# A nanobody against the DM10 domain of nucleoside diphosphate kinase homolog 7

The nanobody covered a patch of strands, their neighboring loops and an adjoining helix on the DM10 domain of human nucleoside diphosphate kinase homolog 7. All structures and effects on binding described here were computed, and none was tested experimentally.

Target sequence: HSERFVFIAEWYDPNASLLRRYELLFYPGDGSVEMHDVKNHRTFLKRTKYDNLHLEDLFIGNKVNVFSRQLVLIDYGDQYTARQLGSRK

Starting nanobody: EVQLVESGGGVVQPGGSLRLSCAASGFIVEYSNLYWYRQAAGIERELIASITFNGDIKYVDSVKGRFTISRDNSENTMYLQMNSLRAEDTGLYYCAKKFGLLNIPAENLDEDSFVWGQGTLVTVSS

The predicted pose of the binder on its target:
């Protein structure tokens, strides 16, 4: 049973000149990340270890890099995440 | 710190109008799926209107044409404009936010998916 946190993340796609939205999942137990495309209900990034994202990076308004994409965390993805991380700056 | 606060309820005569507000803190209204519910005495809480993050709006038949849901993203507030009010519209009105925009695998706790305001009372009487 691994703990995970879920955020809604937004990426400005410069090639399409569009904002795209993802669910970003972070698993603090092993430092892995996963992303789902919100609009199409599809896995965008399968769960994989990613050393450059840490729990302290996860707050609303922060910019985070996931591989080649700079994402803005715009909302919590579930109530558990909002309760656990909702008082962070 | 995620909170919803309803306001704008009151006593009105049949045929009157009210505008309810749902002020949000700790999340962004523009990016949320948001709902209005109401509860009359002795009845289960009833969904009456919704607006999704994509801007898709739905109403139940009993309020269609009379109620209008909207949001003001600059004030981080959702509204319910209620016109042509009837006695049967009397009740406690709640706004709610649903977390998550997709089905996340293994996360199926419906009560954990919603956050509710305290409610604002609407009374329609002559």
């Amino acid at each position: 049973h691994s703990e995970r946190f879920v955020f809604i993340a937004e990426w400005y796609d410069p090639n399409a000149s569009l904002l795209r939205r993802y669910e970003l999942l972070f698993y603090p137990g092993d430092g892995s990340v996963e992303m789902h495309d919100v609009k199409n209900h599809r896995t965008f990034l399968k769960r994989t270890k990613y050393d450059n994202l840490h729990l302290e990076d996860l707050f609303i308004g922060n910019k985070v890099n996931v591989f080649s994409r700079q994402l803005v965390l715009i909302d919590y993805g579930d109530q558990y995440t909002a309760r656990q991380l909702g008082s962070r700056k | 710190e995620v909170q919803l606060v309803e306001s704008g309820g009151g006593v009105v005569q049949p045929g009157g109008s009210l505008r309810l507000s749902c002020a949000a803190s700790g999340f962004i209204v523009e990016y949320s799926n948001l709902y209005w519910y109401r509860q009359a005495a002795g009845i289960e809480r009833e969904l009456i209107a919704s607006i999704t993050f994509n801007g898709d709006i739905k109403y139940v038949d009993s309020v269609k044409g009379r109620f209008t849901i909207s949001r003001d993203n600059s004030e981080n507030t959702m509204y319910l404009q209620m016109n042509s009010l009837r006695a049967e519209d009397t009740g406690l009105y709640y706004c709610a936010k649903k977390f998550g925009l997709l089905n996340i695998p293994a996360e199926n706790l419906d009560e954990d998916s919603f956050v509710w305001g305290q409610g604002t009372l609407v009374t329609v009487s002559s």

Residues were numbered sequentially along each chain, without an antibody scheme. In the starting binder's CDR3, K97 formed a salt bridge with target D75, F99 lay against target Y76, D78, Q79 and A82, and G100 shared a backbone hydrogen bond with target G77. Each candidate was made from, and compared with, the parent sequence, meaning the best design so far.

## CDR1 and CDR3 across the strands and helix

When it came to Y31Q in CDR1 with K97N and E111Y in CDR3, predicted binding got worse. No reliable pose emerged. In the parent, Y31 had rested on target R21 and I74, and K97 had paired with target D75. Losing either interaction could have hurt, but the edits were not separated.

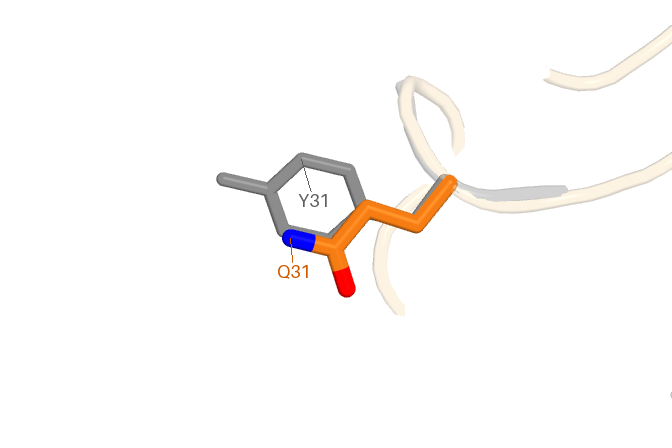
Y31Q, with the old binder overlaid on the new pose and no target residue near enough to draw; close-ups show old side chains in gray, new ones in orange and target residues in blue. Throughout, dashed lines are the polar contacts of just the one model drawn; the text follows the consensus of the predictions, so the two can differ.

For E30R, L102R and S113N, modeled binding improved, and this candidate became the parent sequence. The contacts did not explain why. R30 sat near the like-charged target R21, position 102 traded packing on target H41 for a slight touch on V38, and N113 only grazed target D78 and Q79.

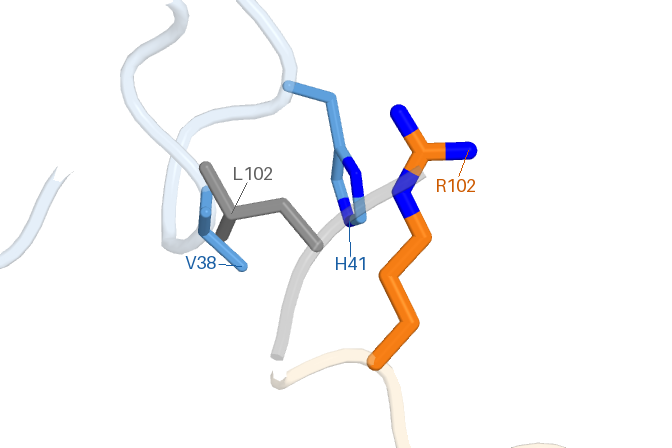
L102R with target V38 and H41, the old binder overlaid on the new pose.

Taken as a whole, the F53Y, E107S and F114V candidate was predicted to bind about as tightly as the parent, which was kept. Either aromatic ring at CDR2 position 53 lay against target R21, position 107 made no lasting contact, and position 114 still brushed target Q79.

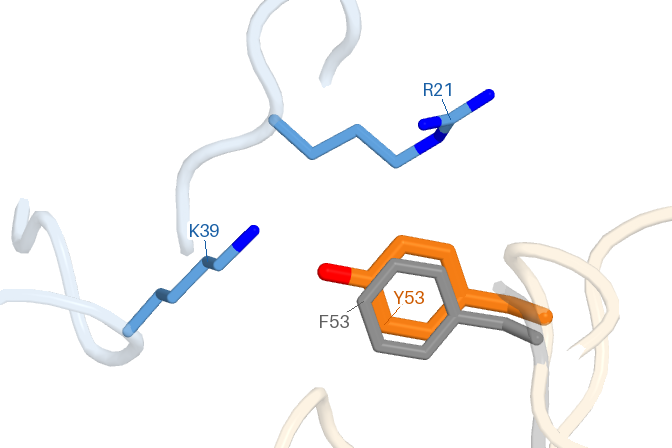
F53Y with target R21 and K39.

## CDR3 at the start of the helix

When it came to F99R, E111Q and D112H, predicted binding got far worse, with no dependable pose. The parent's F99 ring had fitted against the start of the target helix, and D112 had made a backbone hydrogen bond to target Q79. A flexible, charged arginine was plausibly a poor substitute for that ring.

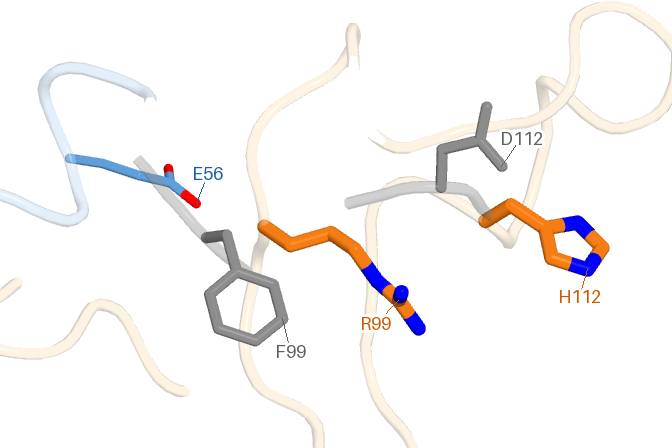
F99R and D112H with target E56, the old binder overlaid on the new pose.

For G26F, F99S and L101V, computed binding deteriorated sharply, and the binder could not be placed with confidence. Serine removed the F99 ring, while valine shortened the side chain that had reached target I8. This second large loss involving F99 suggested that the ring mattered, although neither candidate isolated it.

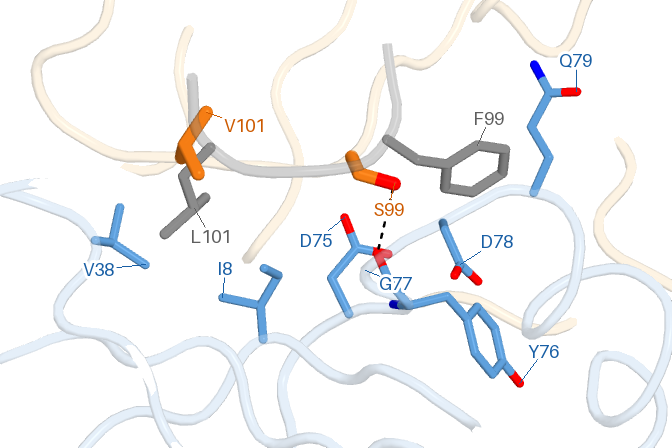
F99S and L101V with target I8, V38 and the stretch from D75 to Q79.

Taken together, Y31V, E111Y and F114Q were expected to weaken binding. V31 still reached target I74 and also met R21, Y111 skimmed target Q79, and Q114 made a backbone hydrogen bond to it. However, binder F53 lost its packing against target R21, which may have outweighed these gains.

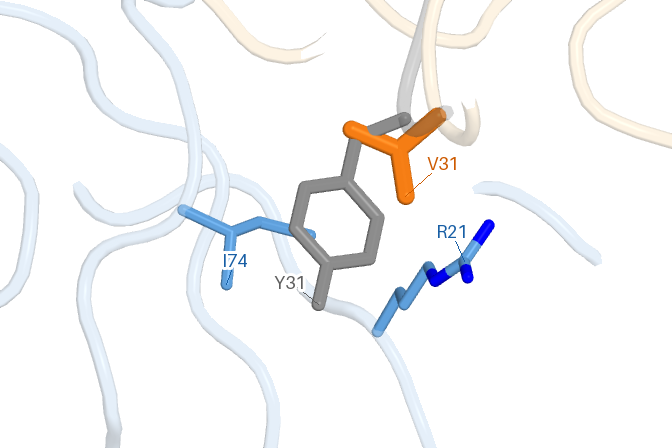
Y31V with target R21 and I74.

With Y31D, G100T and V115N, predicted binding got much worse, leaving no trustworthy pose. Aspartate put a charge where the tyrosine had met the hydrophobic target I74. Threonine, being less flexible than glycine, may also have strained the backbone that bonded to target G77.

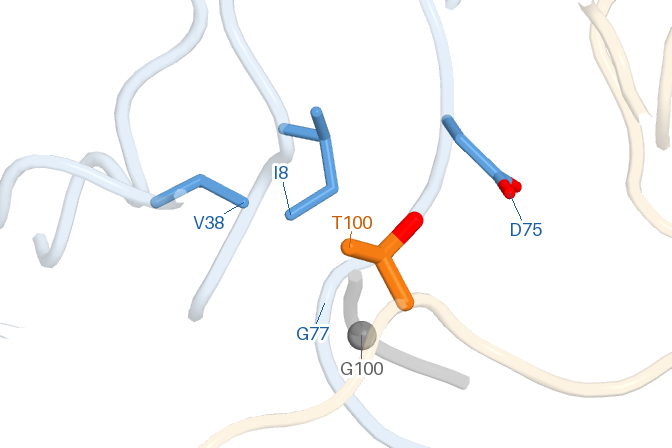
G100T with target I8, V38, D75 and G77.

## CDR2 beside target R21 and K39

For F53Y, N54E and E107S, modeled binding improved, and all three edits were carried forward. N54 had lacked a steady partner, whereas the negatively charged E54 formed a salt bridge with target K39. Y53 stayed against target R21, and S107 remained free. Because F53Y and E107S had already appeared in a neutral candidate, the new charge pair was the likeliest cause.

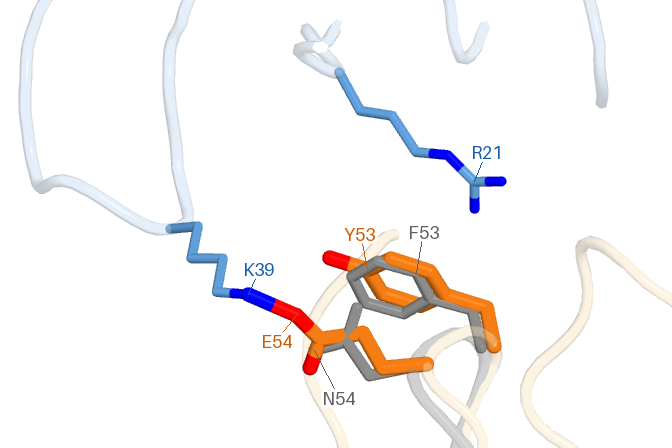
F53Y and N54E with target R21 and K39.

## Along the CDR3 loop

Taken alone, G100W was predicted to bind about as tightly as the parent and was not adopted. Tryptophan spread over target I8, R21, V38 and I74 and hydrogen-bonded to D75. In exchange, the backbone bond to target G77 disappeared, as did the packing of binder L101 on target I8 and binder R102 on target V38. Gains and losses apparently canceled.

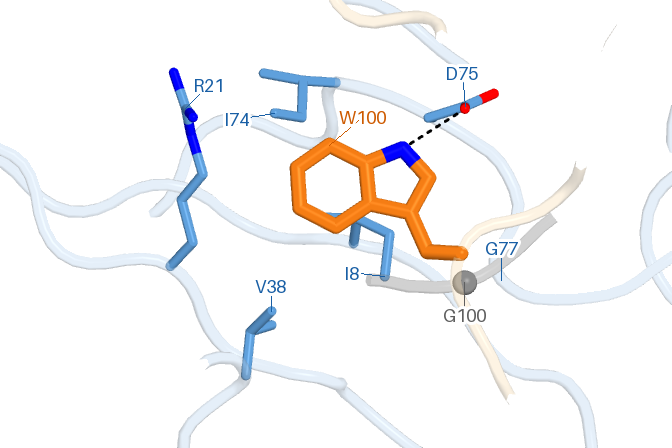
G100W with target I8, R21, V38, I74, D75 and G77.

When it came to F114V, computed binding stayed about where it was, and the parent was retained. Both side chains only brushed target Q79. Binder L101 picked up contacts with target Y22 and E23, without evident benefit.

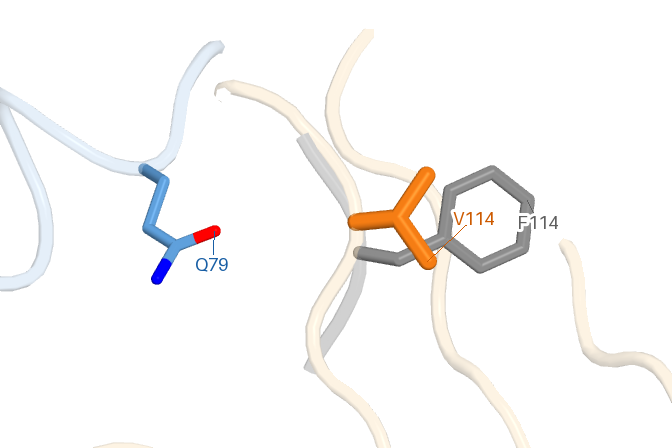
F114V with target Q79.

For F114A, predicted binding improved, giving a new parent sequence. Alanine also scarcely met target Q79. Elsewhere, binder L101 gained target Y22, and binder N113 lost a hydrogen bond to the Q79 backbone. A very small side chain may have let the loop settle better, but the Y22 contact alone was no explanation, since valine had produced it too.

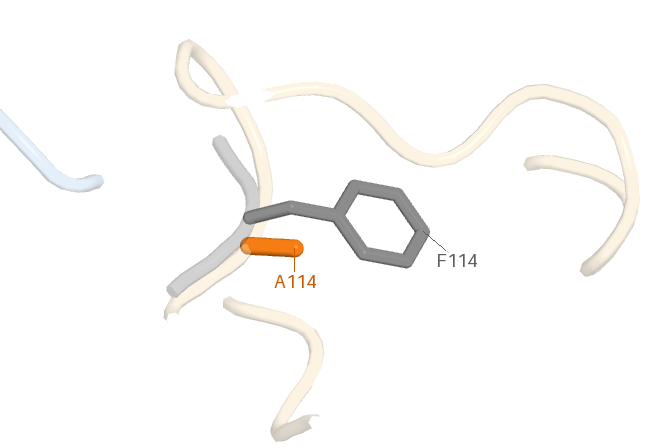
F114A, with no target residue near enough to draw.

As a group, I104V, S107G and A114V were expected to loosen binding. Positions 104 and 107 had no stable target contact before or after, and position 114 remained marginal. The effect seemed indirect: despite new hydrogen bonds elsewhere, binder G100 lost its bond to target G77, and binder R102 lost a salt bridge that it had by then formed with target E23.

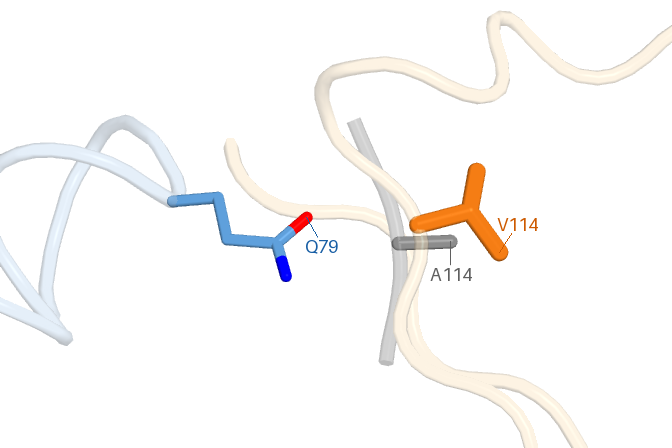
A114V with target Q79.

With I104V by itself, modeled binding again got worse. Neither residue held steadily to the target, yet the bond from binder G100 to target G77 vanished, and binder L101 left target Y22 and V38. Isoleucine may therefore have supported the shape of the loop.

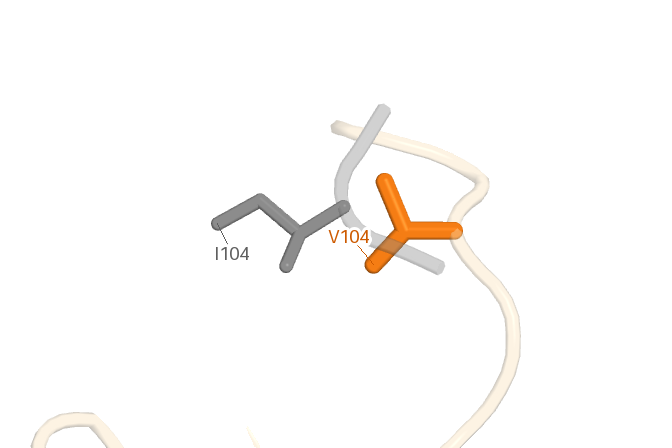
I104V, with no target residue within drawing range.

For P105F, predicted binding persisted essentially unchanged, and proline was kept. Neither side chain engaged the target. Binder L101 lost target R21 and Y22, perhaps offset by new contacts from binder N113 and A114 around target D78 and Q79.

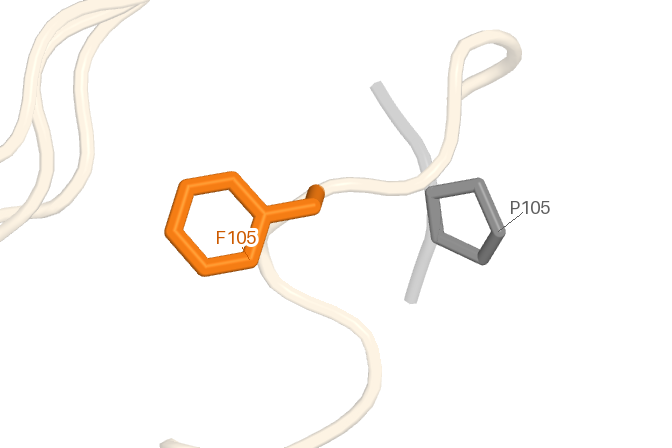
P105F, with no target residue close enough to show.

## The CDR1 and CDR2 flanks

Taken together, G26V, I28Q and Y53Q gave a candidate predicted to bind less tightly. V26 gained packing on target Y76 and G86, while binder V2 shifted from target Y76 to A82. Q28 kept little of the isoleucine's contact with target I60. Q53 hydrogen-bonded to target R21, whereas tyrosine had packed there and bonded to K39. The polar glutamines probably replaced that packing poorly.

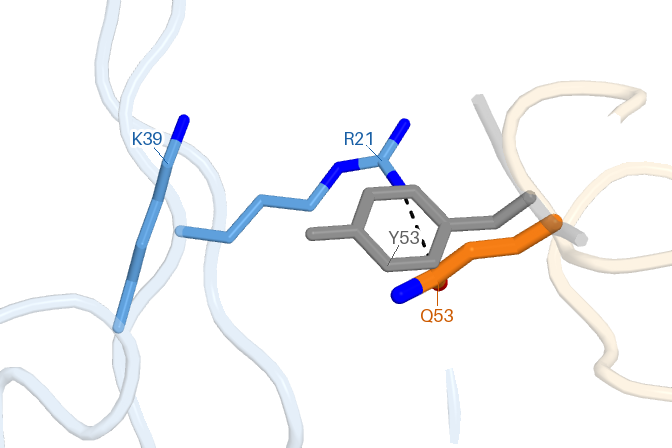
Y53Q with target R21 and K39.

When it came to D56E, N103P and A114V, computed binding stayed about level, and the parent stood. Positions 56 and 103 had no steady target partner, and V114 just touched target Q79. Any advantage of alanine over valine was not apparent in this combination.

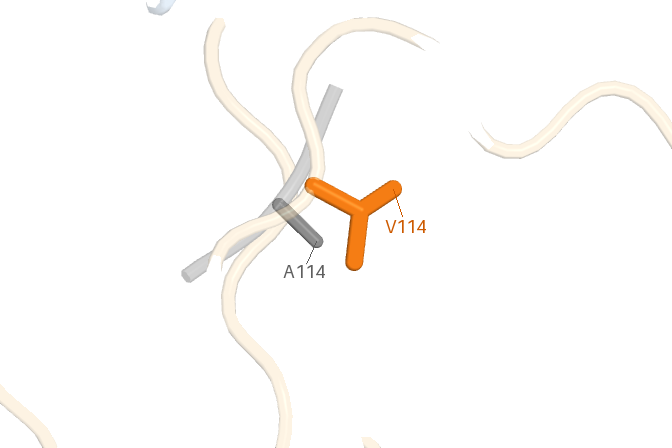
A114V, with no target residue near enough to draw.

## Opposite target K39, D75 and E23

For E54Q, K97N and G100Y, predicted binding deteriorated greatly, and no credible pose was found. The edits removed the charges that had paired with target K39 and D75. Since position 100 had tolerated tryptophan, those losses seemed a likelier cause than the bulk of tyrosine.

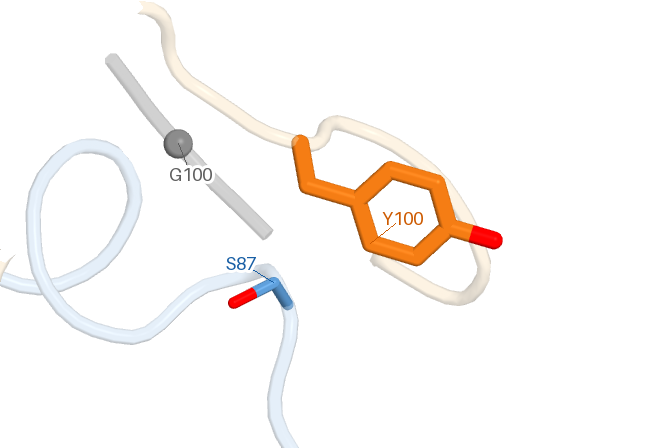
G100Y with target S87, the old binder overlaid on the new pose.

Taken alone, R102K was expected to bind less tightly than the parent. Arginine had packed against target E23 and V38, formed a salt bridge with E23 and hydrogen-bonded to H36. Lysine kept only V38, and binder G100 lost its bond to target G77. Positive charge was apparently insufficient without arginine's broad guanidinium group, which can engage several partners at once.

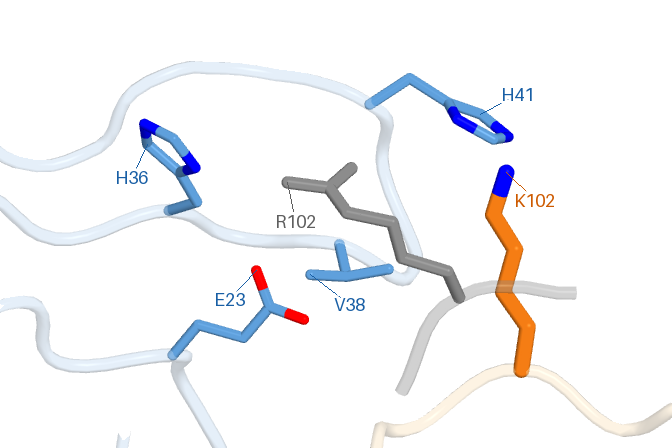
R102K with target E23, H36, V38 and H41.

## The whole interface

The best design was the F114A candidate, which also carried E30R, F53Y, N54E, L102R, E107S and S113N. Its predicted binding was far better than that of the start, with moderate confidence in the modeled interface.

Final nanobody: EVQLVESGGGVVQPGGSLRLSCAASGFIVRYSNLYWYRQAAGIERELIASITYEGDIKYVDSVKGRFTISRDNSENTMYLQMNSLRAEDTGLYYCAKKFGLRNIPASNLDEDNAVWGQGTLVTVSS

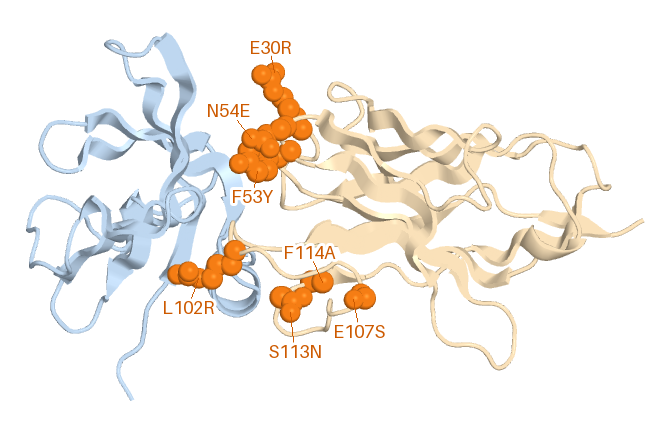
The final complex, with the target in pale blue, the binder in pale orange and side chains that differ from the start as orange spheres.

The predictions favored an interface carried by CDR3: an aromatic F99 at the start of the target helix, a hydrophobic L101 over target I8, R21, Y22 and V38, a positive K97 opposite target D75, and arginine at 102 opposite target E23 and H36. Glycine at 100 suited the backbone bond to target G77, although tryptophan offered a comparable alternative. In CDR2, they favored an aromatic residue at 53 against target R21 and glutamate at 54 beside target K39. In CDR1, I28 and Y31 supplied nonpolar surface for target I60 and I74. Away from close contact, isoleucine at 104 and alanine at 114 did best.

The predictions argued against shortening I104 or putting lysine at 102. On the less direct evidence of combined edits, they also argued against removing the rings at 31, 53 and 99 or neutralizing the charges at 54 and 97.